Interviewer: This site on the acyl carrier protein from Amycolatopsis sets exposed hydrophobic side chains among serines, a glutamine and charges of both signs. An antibody Fv has to cover the greasy part while compensating polar groups for the water they lose.

The target sequence is MSDDKTEVQGLQGVHVVPTQTEVEDVILELLTQETGSDPETLREELLAEGAEMPYSSLVLVQFVVGLEKRYGVRVPDTMVAARALRSVSTFAELIVSLATGDTTA

The starting Fv is VH: EVQLEESGGGLVTPGGSLRLSCAASGYSSAFAIYSWVRQTPEKRLEWVAFINVFEDTISYPDTVKGRFTISRDDAKNTLYLQMSSLQSEDTAMYYCTRFDLPRSFYWGRGTTLTVSS VL: QAVVTQESALTTSPGETVTLTCRSSTGLGGLGGIVNWVQEKPDHLFTGLIGATSYRAAGVPVRFSGSLIGGKAALTITGAQTEDEAIYFCALLTEDSLVFGGGTKLTVL

Computed backbone of the complex, before any changes:
Amino acid sequence: MSDDKTEVQGLQGVHVVPTQTEVEDVILELLTQETGSDPETLREELLAEGAEMPYSSLVLVQFVVGLEKRYGVRVPDTMVAARALRSVSTFAELIVSLATGDTTA
Amino acid sequence: EVQLEESGGGLVTPGGSLRLSCAASGYSSAFAIYSWVRQTPEKRLEWVAFINVFEDTISYPDTVKGRFTISRDDAKNTLYLQMSSLQSEDTAMYYCTRFDLPRSFYWGRGTTLTVSS
Amino acid sequence: QAVVTQESALTTSPGETVTLTCRSSTGLGGLGGIVNWVQEKPDHLFTGLIGATSYRAAGVPVRFSGSLIGGKAALTITGAQTEDEAIYFCALLTEDSLVFGGGTKLTVL
């Protein structure tokens, strides 16, 4: 192993700030579990530029709960945060921002 | 803190109409769901009107669909329930509710509607 | 449409742990909807206790907890107190409805 990021991943239980791609993957995994849809189809459709999640706002809020628990963050109930929930990419960006303590709201 | 206060209840004869109001104060949430819930004399709770988060869906149970209309005035932070064609089974305590997803379910103290011939 | 079912009544004693359950004909969690617990005390005082299955609302005592157990939603009161005597409603929030159970009357003797 030649990279510090690899060493951090080998330390079970260390809370590491996630990358946007890592959070996107978690969101897609949760959608697969909740809907039973094909993971590769979801990835292609929902990570496309300009793609919005076709799911109800209630489903999206349930994913907020899961991500808050996983990353130890609290999603604010602002309009900025609410708009971020509309796509996988902006949702992931919000979670990364909260996990780093970098809030642009 | 969030406070909800209903008004407009009263005694109405069958076939009548009435509008309930709910003034909200305190903290705002972009993740709010607004509803009217009634408690019947038998102590059952029934929702009668619902505005989903982001106001993207408005729905009613079949028992009141076509007779009841929920609406909001954002400028006044006020929720309304317009009721028409009222019947005796509509007699209940009516509560304004606001659910700030995912964890906070706020209730008013209720206003009484009695429909009596 | 969903049918939400709760025990009609339960009796416990101060200091005991009691669990109230909630079942939905259409399932719970995910597409089955968000489970909430509401307490009714006299006179018509309704207080939201638990949102989204397990999120305790602000100001709610820590003895109240929510969970999913065996496909049912559960409200657990750890160390019940006499002031917990109340009616407890399970509420299922879906995309287009808010469906209540019949309520559980909890007696603390």

How do they meet?

Designer: The structures and binding effects here are all computed, and none of these binders has been made or assayed. Numbering runs sequentially along each chain, and binder residues are always marked heavy or light. The first heavy loop sits by target D77 and the second by target S57. The third joins the light chain along the target helix from L58 to E68. This design is our first reference, and each variant is built on the reference and compared with it.

Interviewer: What happens with heavy A30L/light S54D?

Designer: Computed binding goes down sharply. Heavy A30 lies against target T78 and M79 and shares a backbone hydrogen bond with D77, while light S54 has no regular partner. The variant cannot be placed reliably. Leucine may crowd the site, but either substitution could be responsible.

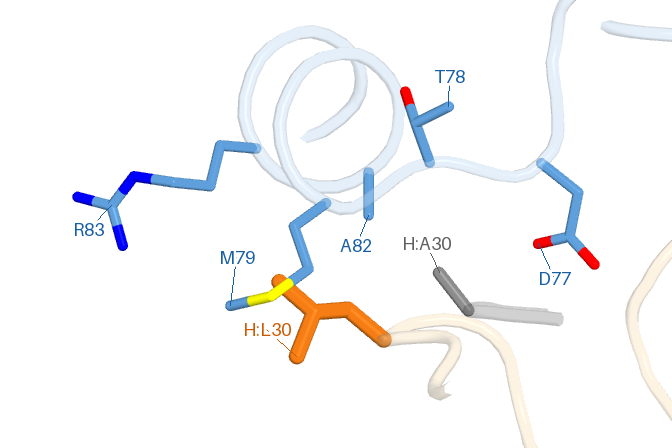
Heavy A30L near target D77, T78 and M79, with the old side chain gray, the new one orange and target residues blue. Here and below, any dashes link polar atoms that lie close in one sampled model; only those that persist from model to model count as bonds in the text.

Interviewer: And light Y55W?

Designer: It is expected to be a weaker binder. The tyrosine rests on target V65 and hydrogen-bonds to E68, and tryptophan holds neither contact. Its larger ring, with no hydroxyl, probably fits this partly polar spot less well.

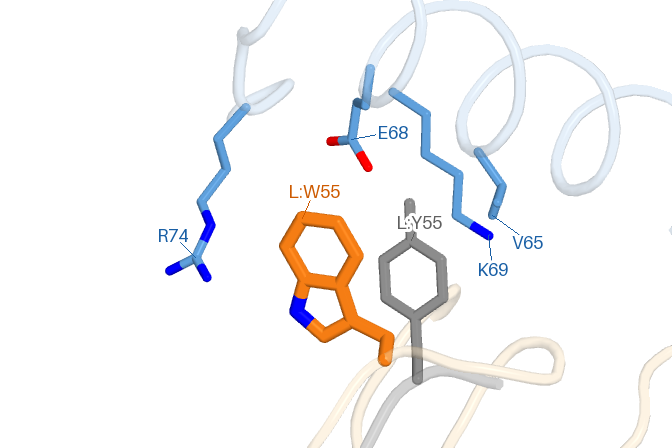
Light Y55W with target V65, E68 and K69.

Interviewer: What about heavy F31L?

Designer: Predicted binding hardly changes, so the reference stays. Leucine touches target D77, A82 and L85 just as phenylalanine does, suggesting that hydrophobic bulk matters here more than aromaticity.

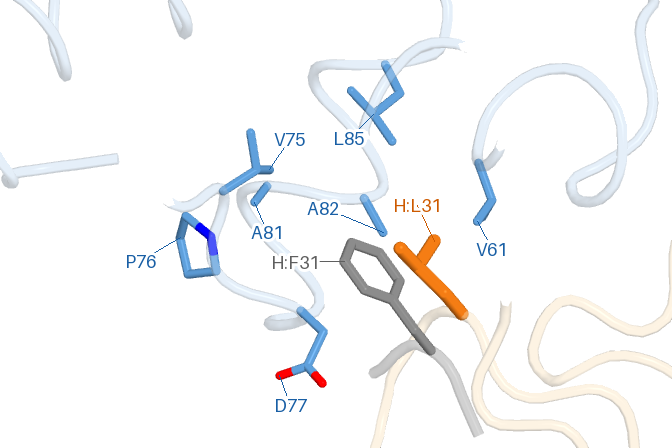
Heavy F31L with target D77, A82 and L85.

Interviewer: What does heavy P102R do?

Designer: The predicted effect is neutral, and we keep proline. Arginine retains the contact with target V65 and adds salt bridges to E68 and D77. It also approaches the positive target R74, and light Y55 loses its contact with V65, so gains and costs may cancel.

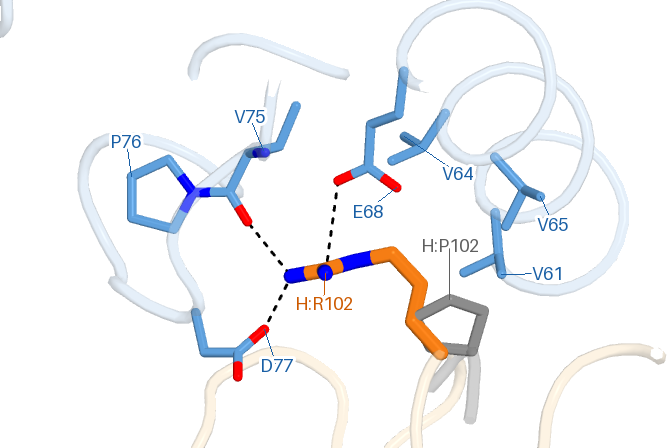
Heavy P102R with target V65, E68 and D77.

Interviewer: How does heavy F54Y/light L31D fare?

Designer: It brings a large predicted loss. In the reference, heavy F54 lies against target S57 and A82, and light L31 grazes E34 and V59. The variant has no dependable modelled arrangement, and I cannot separate the added hydroxyl from the added charge.

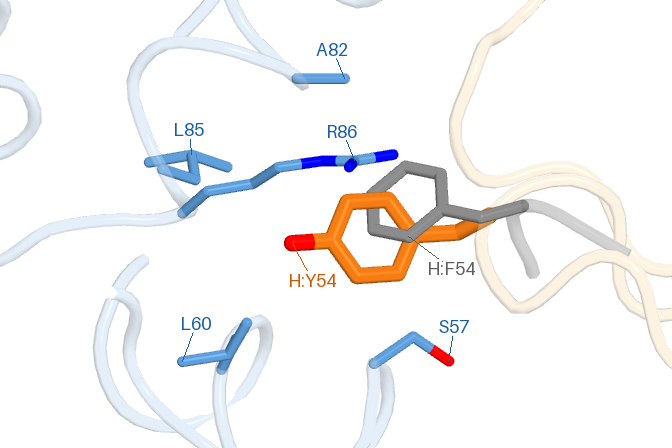
Heavy F54Y with target S57, L60 and A82.

Interviewer: And heavy D56G?

Designer: Computed binding stays about level, so the reference holds. The aspartate's hydrogen bond to target S57 disappears, but heavy E55 picks up one to that serine's backbone, which may compensate.

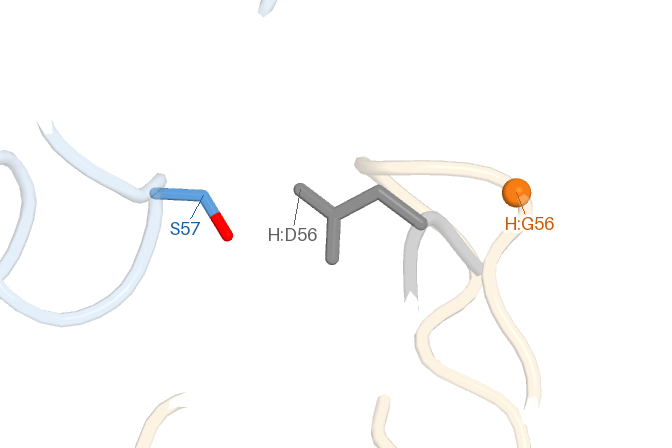
Heavy D56G beside target S57.

Interviewer: What about light Y55K?

Designer: The predicted effect is negative. Lysine could in principle pair with target E68, but no reliable complex emerges. Taken with the tryptophan result, this suggests that tyrosine suits the site by offering both a ring for V65 and a hydroxyl for E68.

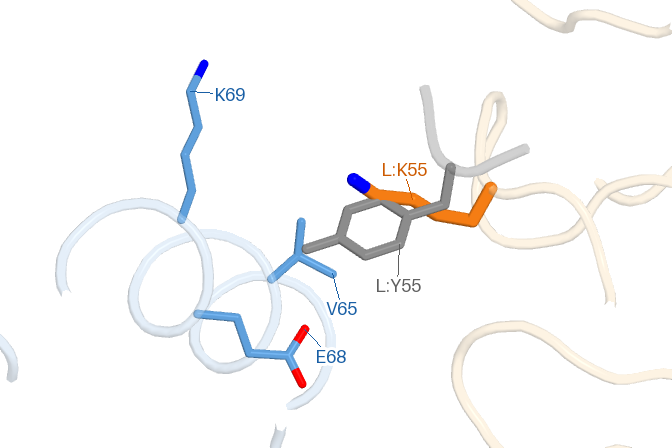
Light Y55K with target V65, E68 and K69.

Interviewer: What comes of heavy A30L/light E95S?

Designer: That is expected to be a much weaker binder. The reference has heavy A30 against target T78 and M79, and light E95 hydrogen-bonded to S56, whereas the variant's placement is uncertain. Both variants containing heavy A30L do badly, which casts suspicion on it without isolating it.

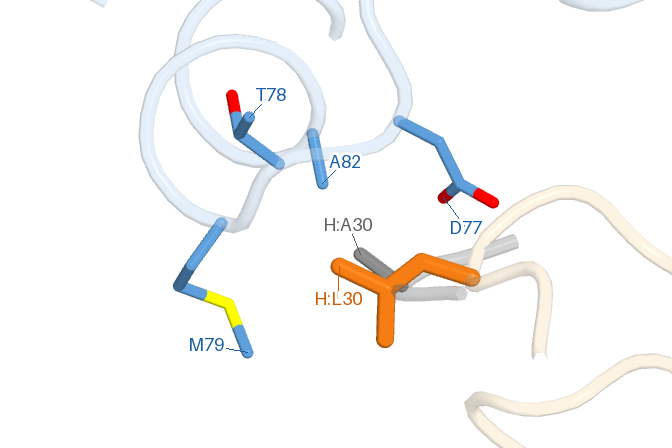
Heavy A30L with target D77, T78, M79 and A82.

Interviewer: And light G33H?

Designer: Computed binding goes up, and this becomes the reference. The glycine has no lasting contact, while histidine makes a backbone hydrogen bond to target Q62. Since the bond comes from the backbone, replacing flexible glycine may help by settling the loop. Elsewhere, heavy F31 gains contact with target V61, and heavy E55 with S56.

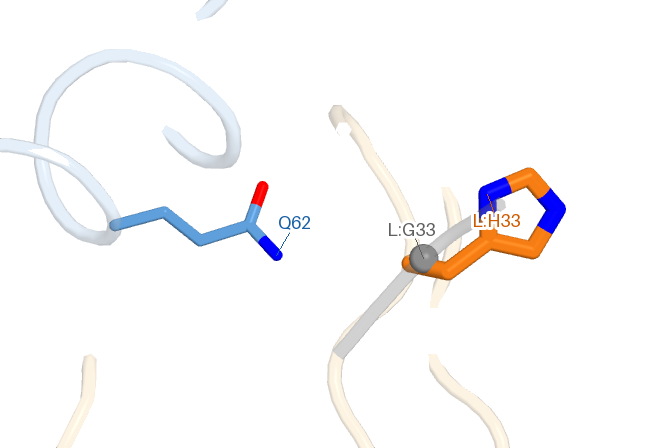
Light G33H beside target Q62.

Interviewer: What does heavy A32I/heavy D56G do?

Designer: It gives a predicted gain, and both substitutions enter the reference. Neither position holds a target contact before or after, so the effect looks indirect. Heavy L101 now reaches target L58, and heavy F31 trades D77 for S57. Heavy D56G alone is neutral in the starting design, but that different background prevents me from crediting isoleucine alone.

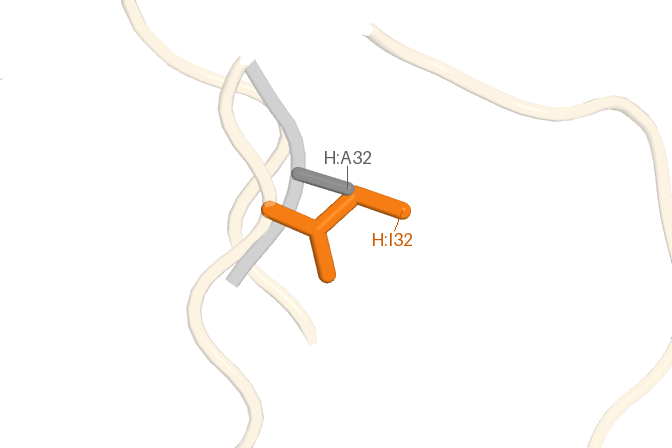
Heavy A32I, with no target residue close enough to draw.

Interviewer: How about heavy E55D?

Designer: There is little predicted change, and glutamate stays. It lies against target S56 and S57, hydrogen-bonding to the side chain and backbone of S57. The shorter aspartate only brushes S57, so those bonds seem dispensable, at least while the negative charge remains.

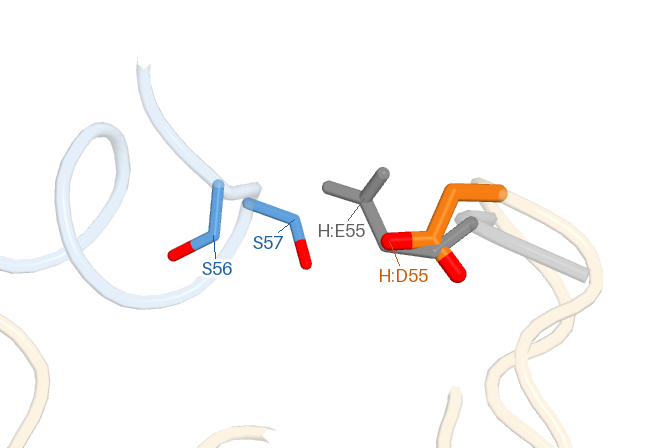
Heavy E55D with target S56 and S57.

Interviewer: And light L31S?

Designer: Computed binding goes down. In the current reference, leucine nestles against target E34, V59 and F63. Serine exchanges that packing for a hydrogen bond to E34, which apparently does not repay uncovering the hydrophobic patch.

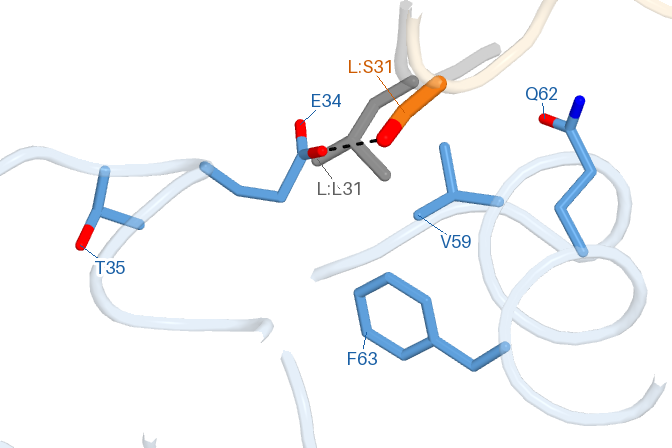
Light L31S with target E34, V59 and F63.

Interviewer: What happens with heavy E55Y/light T94S?

Designer: The predicted effect is strongly negative. Tyrosine still touches target S56 and S57 but lacks the glutamate's charge and loses its hydrogen bonds. Light position 94 only skims target L58 either way. That points toward the heavy substitution, though the pair cannot prove it.

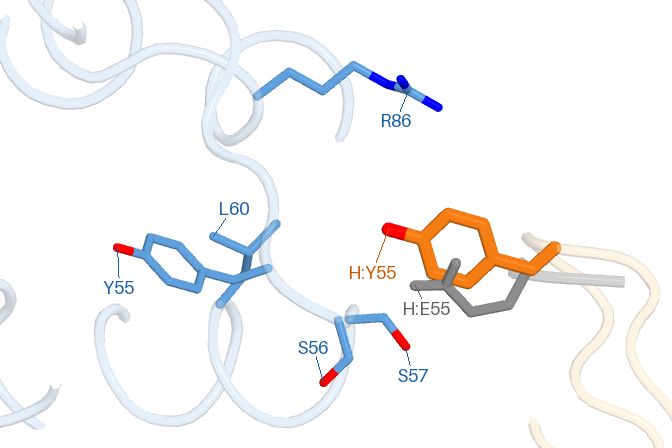
Heavy E55Y with target S56, S57 and R86.

Interviewer: What about heavy S29V/heavy E55Q?

Designer: This one is a predicted loss. Valine replaces the serine's hydrogen bond to target D77 with simple packing. Glutamine keeps the bond to the backbone of target S57, but gives up the side-chain bond and the charge. Either substitution could contribute.

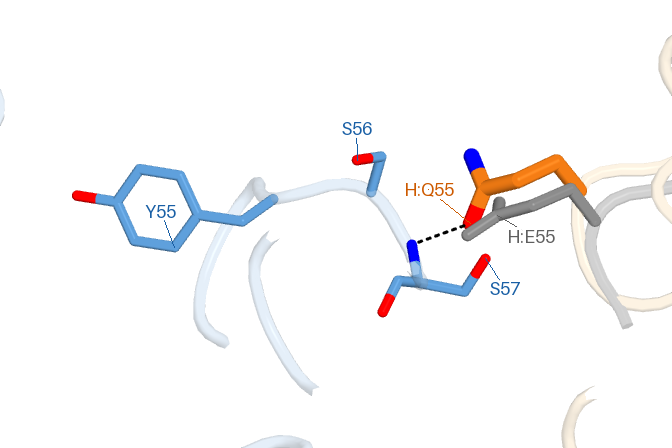
Heavy E55Q with target S56 and S57.

Interviewer: And heavy E55L?

Designer: Computed binding goes down a long way. Leucine keeps only the contact with target S56, and heavy S29 and heavy A30 lose their hydrogen bonds to D77. Because aspartate is tolerated with little contact, I infer that charge or polarity matters more here than any particular bond to S57.

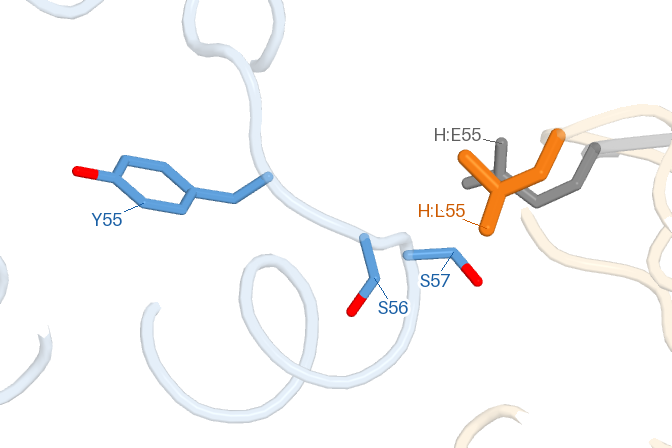
Heavy E55L with target S56 and S57.

Interviewer: How does heavy F54H fare?

Designer: It is expected to bind about as well, leaving the reference unchanged. Phenylalanine touches target S57 and M79, while histidine keeps only S57. The methionine contact seems to contribute little.

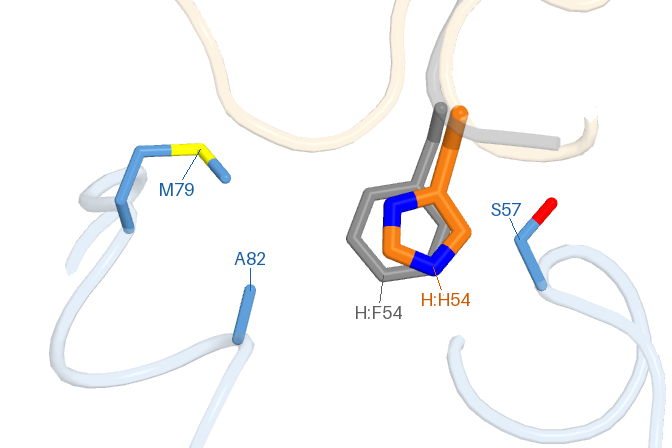
Heavy H54 replacing heavy F54, with target S57, M79 and A82.

Interviewer: And heavy F54I?

Designer: It is expected to be a stronger binder and becomes the reference. Isoleucine makes only glancing contact with target S57 and M79, less than the ring does, so the contacts do not explain the gain.

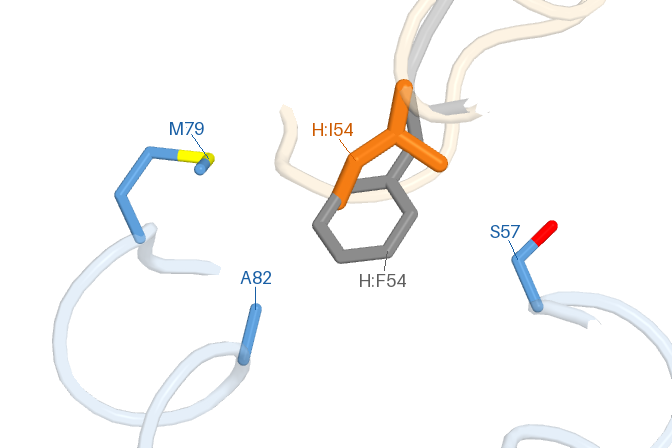
Heavy F54I with target S57, M79 and A82.

Interviewer: What does heavy F99P do?

Designer: The predicted loss is large, so phenylalanine stays. Neither residue has a persistent target contact, but light Y55 loses its hydrogen bond to target E68 and its packing against K69, and heavy A30 leaves T78. Some contacts form elsewhere, yet proline's constrained backbone may distort the third heavy loop and shift its neighbours.

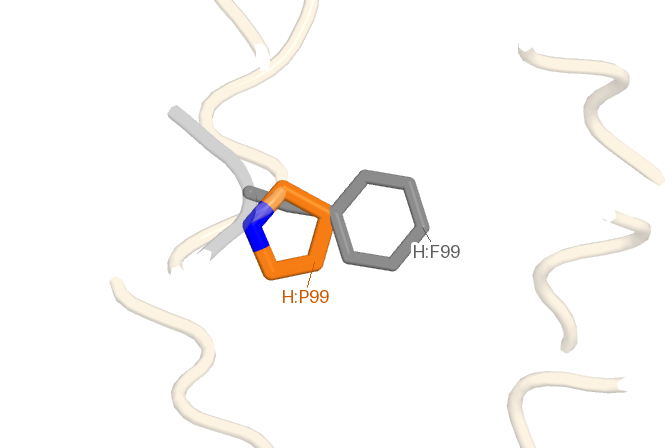
Heavy F99P, with no target residue close enough to draw.

Interviewer: Which design comes out best overall?

Designer: The one carrying heavy A32I/heavy F54I/heavy D56G/light G33H. It is expected to be a much stronger binder than the start, and its interface is modelled with confidence.

Its sequence is VH: EVQLEESGGGLVTPGGSLRLSCAASGYSSAFIIYSWVRQTPEKRLEWVAFINVIEGTISYPDTVKGRFTISRDDAKNTLYLQMSSLQSEDTAMYYCTRFDLPRSFYWGRGTTLTVSS VL: QAVVTQESALTTSPGETVTLTCRSSTGLGGLGHIVNWVQEKPDHLFTGLIGATSYRAAGVPVRFSGSLIGGKAALTITGAQTEDEAIYFCALLTEDSLVFGGGTKLTVL

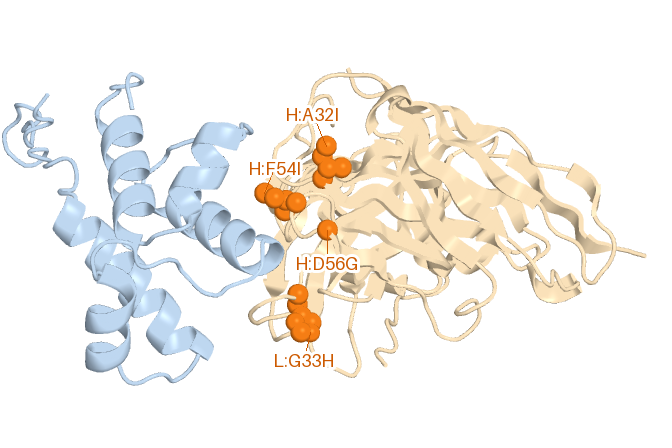
The final complex, with the target pale blue, the binder pale orange and side chains that differ from the start as orange spheres.

Interviewer: So what does this target want from a binder?

Designer: The predictions favor hydrophobic cover with polar partners around it. Light L31 covers target V59 and F63, and heavy F31, where leucine also serves, covers A82 and L85. Heavy L101, heavy P102, light I34 and light L93 share the surface formed by target L58, V61 and V65. Tyrosine is preferred at light 55, where it spans target V65 and E68.

Among the polar contacts, the first light loop, including light H33, offers backbone hydrogen bonds to target Q62. Heavy S29 and heavy A30 bond to target D77, heavy R103 pairs with E68, and light E95 bonds to S56. Near target S57, the predictions favor an acidic side chain at heavy 55 and isoleucine over phenylalanine at heavy 54.

They argue against serine at light 31, tryptophan or lysine at light 55, leucine at heavy 55 and proline at heavy 99. Extra bulk at heavy 30 is suspect, though seen only in pairs. Added salt bridges need not raise computed binding, and positions that scarcely meet the target can move it in either direction.